# Side-chain changes in a minibinder against a peptidoglycan endopeptidase

The starting design is a helical minibinder of 77 residues that lays its second and third helices, and the loop between them, against a peptidoglycan endopeptidase from Betaproteobacteria. All structures and outcomes here are computed, and none has been confirmed by experiment.

Target sequence: MHWSDRYLNRPYVPEVGDCASFAELVACEVLGIVPGLPGSHEDTLRAQAAQIARVKADFADRVAQPVEGHPVLLTSRGDLFHIGVMCQLAGEWWVLHADKSFGAVIRQRLRAMTMIDYKIEGFYRWKS

Starting design: MSVEEMSPKELAKERKRLIKLFKKLYKKFKKKGDKKNAKTTKNITKILGADDVSERYNFVEQLKNLRKRLKEFEAKA

Predicted complex (target, then binder):
């Protein structure tokens, strides 16, 4: 049993259960880290992308390799940021993330993310 | 049959079945000019197509959710 299993199928809820709020929840529950992302309660994609962009500027340090339970930043078509949580499962890296289209938290192989129109911007470690 | 009771072969069939149904919904929403639901169902189709059944628990949870979402979208179409 992997620690991320219990998060699967949690509903995507704009503002309080979106991708950024979910990544922060995992940081708190799994890592004991409270990043303190400000003003993340708008439900527009532009506002969410701006909030996620603050992650790389102010709340996390870029790292060369994924770190378990820490974030990955992605860009979608139209250069909007998306954020997920890195999970190592069965010898592979997976992204645990709240996905608006799916309507829930899902876990996808890292390589599969690029097949669904995401580009990996970078791997990060939350500032503690 | 519940998704939890499916064999790996049955899960692969169910994945293919759901891909076909979400593609059909995409075409319906596109024809109606419902851009939001057309984009959402298209993205769901891509998510289903991008991975496989090799991690059973992960795949079972995705399929359970999508069966529920299918009913929601069918009501809108």

Target residues are always marked as such, and all others belong to the binder. I47, Q62, N65 and L66 gather around the aromatic ring of target F102, while N43 and R69 hydrogen-bond to the loop that carries it. D51 and D52 form salt bridges with target R109, and the early part of helix 3 meets target D5, L8, N9 and R107. Each trial modifies the running best, initially this design.

## Trial 1: I47→V + E61→H

In helix 2, I47 packs against target F102, I106 and I116. In helix 3, E61 touches target L8 and hydrogen-bonds to target N9. The pair of mutations is computed to be unfavorable. V47 reaches only target F102, and H61 loses the bonds to target N9. Either loss could account for the result.

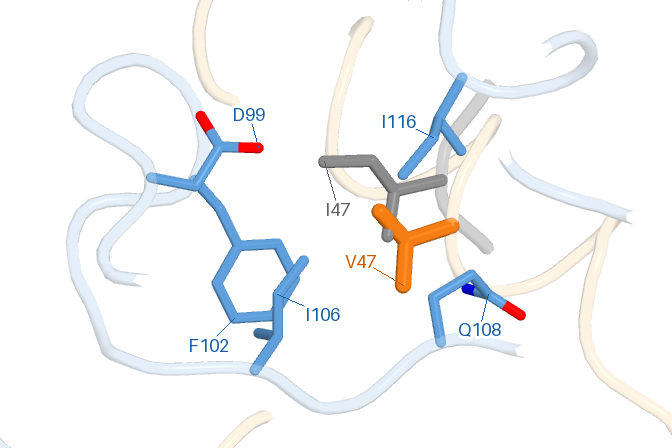
I47→V beside target D99, F102, I106, Q108 and I116, with the old side chain gray, the new one orange and target residues blue. These views use one predicted model apiece and draw its polar contacts as dashes; the text follows the consensus of the predictions, so the two can differ.

## Trial 2: N43→K + Q62→L

N43 in helix 2 hydrogen-bonds to target S101, and Q62 in helix 3 rests on target F102. The change is predicted to destabilize the complex greatly. The variant has no reliable placement on the target, so contacts cannot show which mutation is responsible.

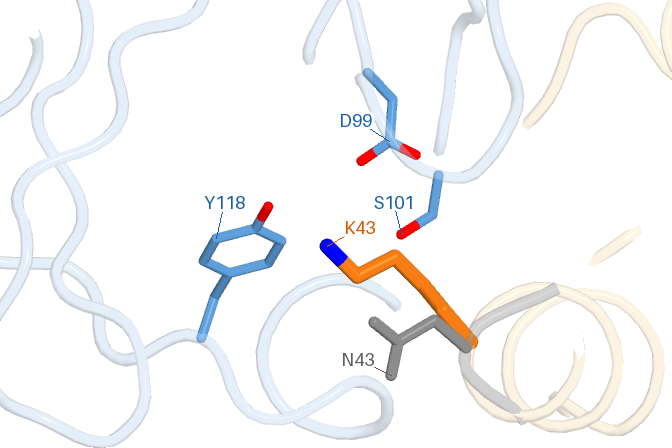
N43→K, overlaid on the earlier pose, with target D99, S101 and Y118.

## Trial 3: E61→I + R69→N

E61 meets target L8 and N9, while R69, farther along helix 3, hydrogen-bonds to the backbone of target S101 and F102. This combination is computed to be strongly unfavorable, and the binding geometry becomes uncertain. Asparagine may be too short to span the gap that arginine bridges.

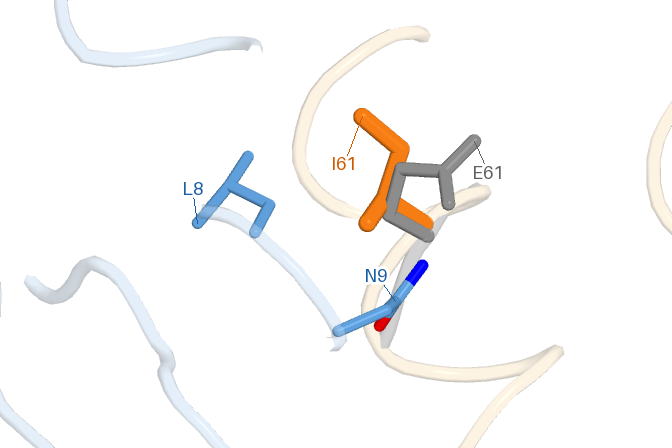
E61→I beside target L8 and N9.

## Trial 4: Q62→R + R69→Y

Q62 contacts target F102, and R69 holds the backbone of the same loop. A large destabilization is predicted, with no dependable pose. Tyrosine may be a poor substitute for arginine's flexible hydrogen-bond donors, and R62 would put a charge beside a hydrophobic patch.

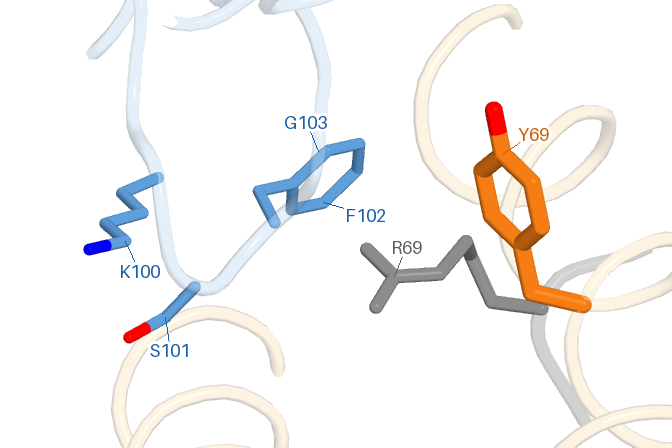
R69→Y, overlaid on the earlier pose, with target K100, S101, F102 and G103.

## Trial 5: Y57→L + L66→E

Both sites lie in helix 3, Y57 against target D5 and L8, and L66 against target F102. The mutations are computed to be highly unfavorable. No clear arrangement emerges, but burying a carboxylate beside a phenyl ring is one plausible cost.

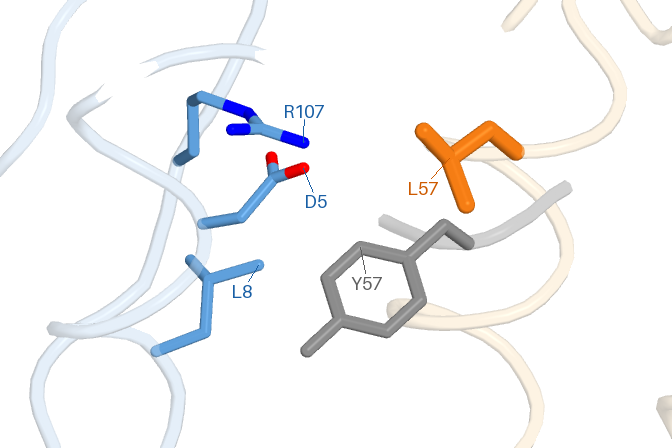
Y57→L beside target D5, L8 and R107.

## Trial 6: Q62→W + R69→F

Aromatic rings replace Q62, which touches target F102, and R69, which bonds to that residue's backbone. They are predicted to destabilize the complex severely, leaving the binder's position unresolved. The phenylalanine side chain cannot donate conventional hydrogen bonds, and tryptophan may be too bulky.

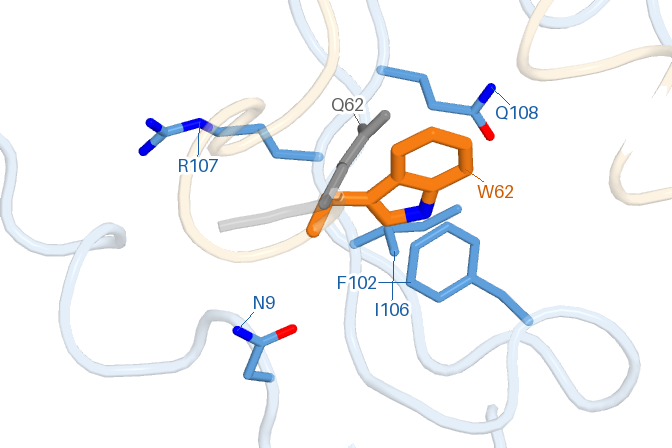
Q62→W, overlaid on the earlier pose, with target N9, F102, I106, R107 and Q108.

## Trial 7: S54→T + L66→F

S54, in the connecting loop, hydrogen-bonds to target R109, and L66 leans on target F102. The outcome is computed to be very unfavorable. Without a trustworthy pose, crowding by the larger residue at 66 is only a possible explanation.

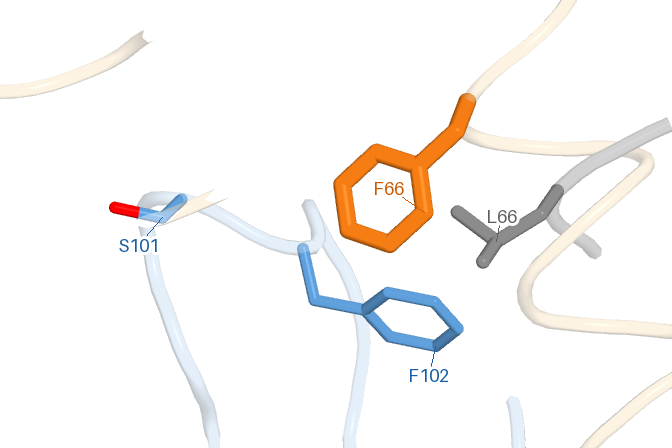
L66→F beside target S101 and F102.

## Trial 8: E61→K + L66→A

E61 lies against target L8 and N9, and L66 against target F102. Together the mutations are predicted to stabilize the complex greatly, and both enter the running best.

K61 packs along target L8 and N9 and keeps the backbone hydrogen bond to the latter. A66 only grazes target F102, but I44 and R69 now pack against that residue, and N65 bonds to its backbone. A smaller side chain at 66 may let the target loop settle more snugly, although the contribution of K61 cannot be separated out.

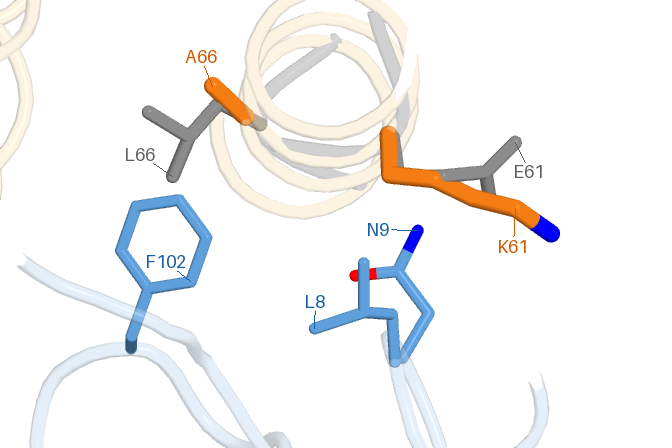
E61→K + L66→A beside target L8, N9 and F102.

## Trial 9: K46→Y + A66→Y

K46 in helix 2 contacts target I116 and forms a salt bridge with target D117, while A66 sits at the edge of target F102. The two tyrosines are computed to be strongly unfavorable. The binder cannot be placed with confidence, perhaps because it loses a charge pair and gains bulk at 66.

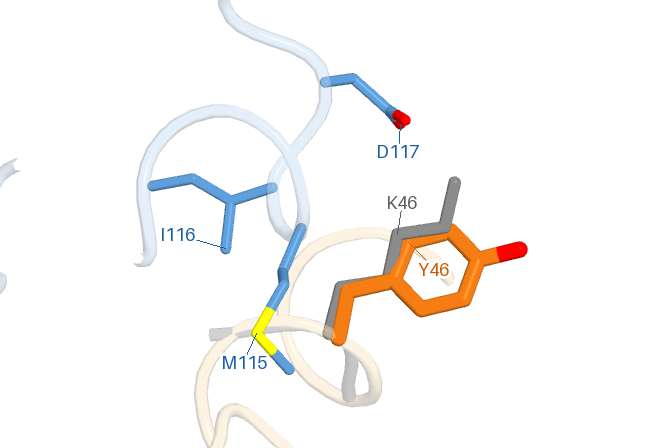
K46→Y, overlaid on the earlier pose, with target M115, I116 and D117.

## Trial 10: K39→W + I44→A

In helix 2, K39 lies near the similarly charged target R77, and I44 packs against target S101 and F102. This pair is predicted to destabilize the complex substantially.

W39 merely brushes target S101, and A44 retains only target F102. R69 trades its backbone bond with target F102 for one with target K100, whose positive charge now lies near K36. Any relief of repulsion at 39 seems outweighed by a poorer fit to the loop.

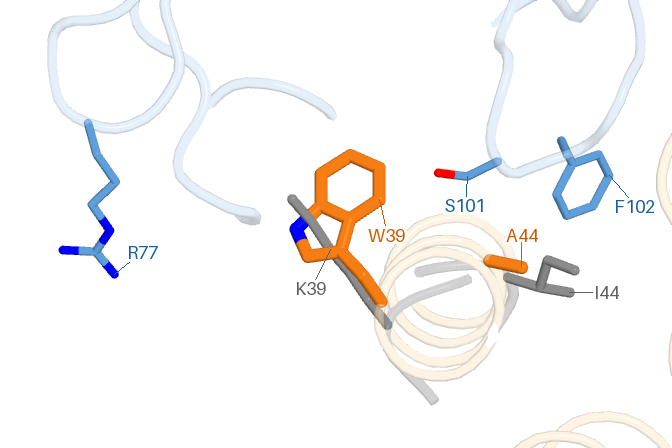
K39→W + I44→A beside target R77, S101 and F102.

## Trial 11: L48→I + A66→L

L48 in helix 2 packs against target F102, which A66 hardly reaches. Changing the first and restoring leucine at the second is computed to be unfavorable.

I48 makes no consistent contact. L66 touches target F102 again, but I44 loses its packing there and N65 its backbone bond. This reversal of gains from trial 8 supports a preference for a small residue at 66, though the mutation at 48 may share the cost.

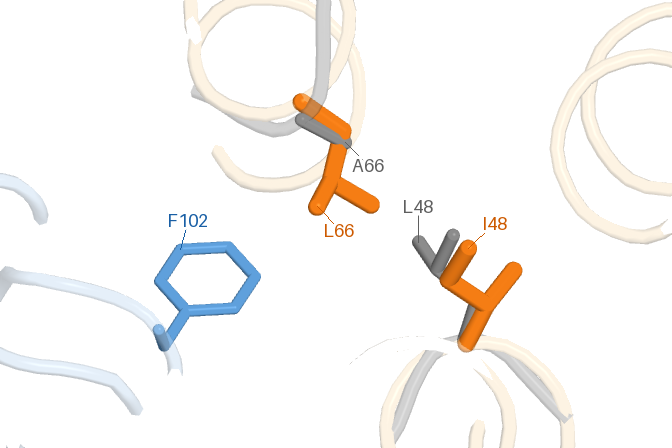
L48→I + A66→L beside target F102.

## Trial 12: N58→D + N65→R

In helix 3, N58 hydrogen-bonds to both the backbone and side chain of target R107. N65 touches target N9 and bonds to the backbone of target F102. The replacements are predicted to destabilize the complex.

D58 gains a salt bridge with target R107 and R65 bonds to target N9, but both original backbone bonds disappear. Asparagine's amide can donate a hydrogen bond whereas a carboxylate cannot, which may matter more at 58 than charge pairing.

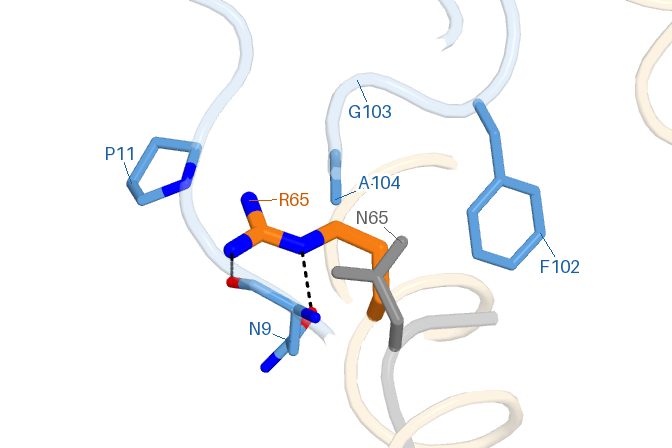
N65→R beside target N9, P11, F102, G103 and A104.

## Trial 13: K46→G + R69→T

K46 pairs with target D117, and R69 grips target S101 and F102. Shortening both is computed to be highly unfavorable, and no convincing pose remains. Both interactions are probably lost, and glycine may also weaken helix 2.

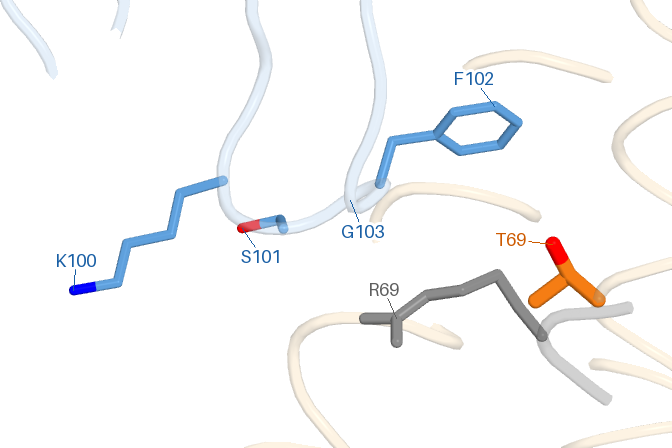
R69→T beside target K100, S101, F102 and G103.

## Trial 14: K46→V + N58→E

K46 contacts target I116 and D117, while N58 bonds to target R107. Here the prediction is a large destabilization.

V46 packs against target M115 and I116 but gives up the salt bridge. E58 pairs with target R107, yet loses the backbone bond and approaches the negative target D5. The new charge pair apparently cannot repay these costs.

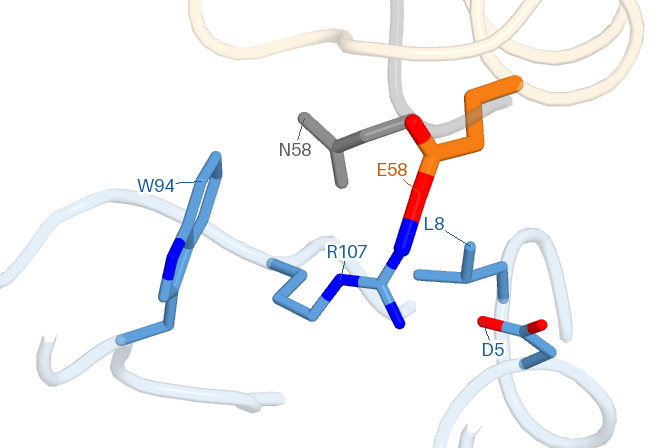
N58→E beside target D5, L8, W94 and R107.

## Trial 15: F59→T + Q62→L

F59 in helix 3 has no lasting contact with the target, and Q62 rests on target F102. The mutations are computed to be favorable, and both join the running best.

L62 packs against target F102 and I106, A66 closes onto target F102, and T59 stays out of contact. Leucine plausibly suits this hydrophobic patch better than glutamine. It also appears in the unfavorable trial 2, so either N43→K dominates there or the effect of leucine depends on the surrounding residues.

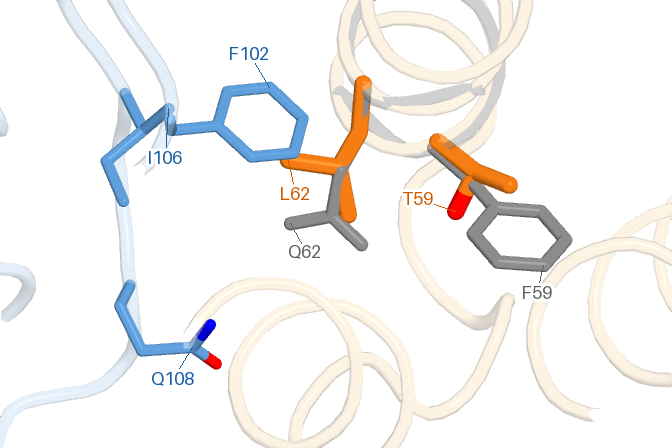
F59→T + Q62→L beside target F102, I106 and Q108.

## Trial 16: I44→W + Y57→E

I44 lies against target S101 and F102, and Y57 against target D5 and L8. The variant is predicted to destabilize the complex severely and has no well-defined pose. Tryptophan may crowd the loop, while glutamate may repel target D5.

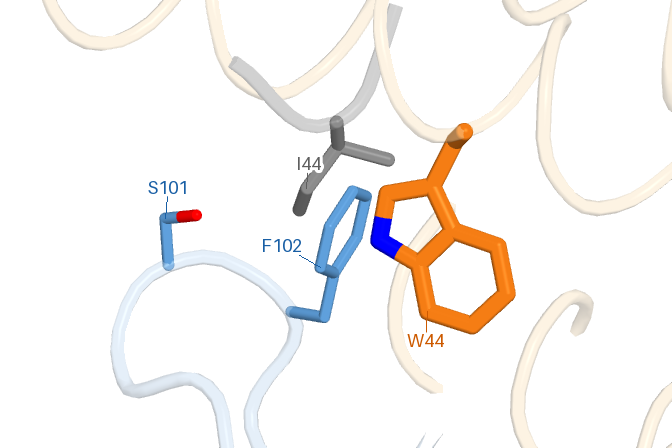
I44→W beside target S101 and F102.

## Trial 17: Y57→W + R69→P

Y57 covers target D5 and L8, and R69 bonds to the backbone of target S101 and F102. These substitutions are computed to be strongly unfavorable.

W57 keeps the tyrosine's contacts, but P69 disengages from the target. The bonds from K61 to target N9 and from N65 to target F102 are also lost. Proline is the likelier cause, since it removes arginine's donors and tends to distort helices.

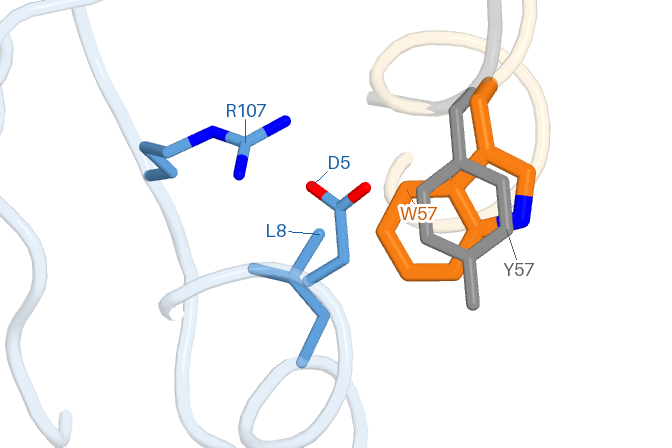
Y57→W beside target D5, L8 and R107.

## The overall best: F59→T + E61→K + Q62→L + L66→A

The design from trial 15 ranks highest and is predicted to form a much more stable complex than the starting design.

Final sequence: MSVEEMSPKELAKERKRLIKLFKKLYKKFKKKGDKKNAKTTKNITKILGADDVSERYNTVKLLKNARKRLKEFEAKA

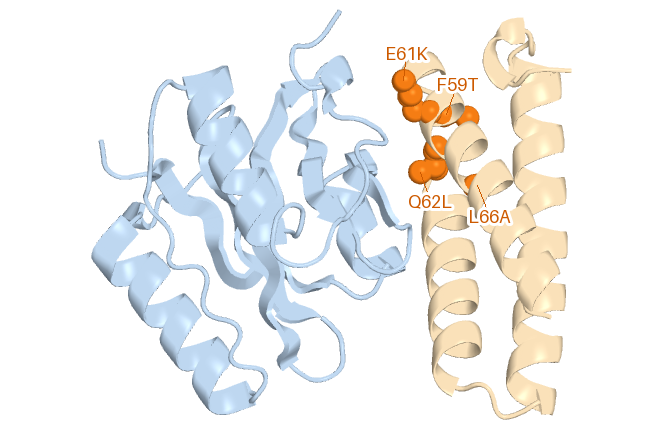
The whole final complex, with the target pale blue, the binder pale orange and the side chains that differ from the start as orange spheres.

## What the predictions favor

Because every trial pairs two mutations, preferences at single positions are inferences. The interface centers on target F102 and the neighboring target I106 and I116. The predictions favor medium-sized aliphatic residues here (I44, I47, L48 and L62), with a small alanine at 66.

Around this core, they favor hydrogen bonds to the target's backbone: N58 to target R107, N65 to target F102, and the long R69 to target S101 and F102. The best design also keeps N43 at target S101, K46 paired with target D117, D52 paired with target R109, and the aromatic Y57 and long K61 against target L8.

The predictions argue against replacing R69 or K46, placing bulk or negative charge at 66, shrinking I47 or greatly changing the size of I44. They also disfavor acidic residues at 58, which gain a salt bridge at the expense of a backbone hydrogen bond.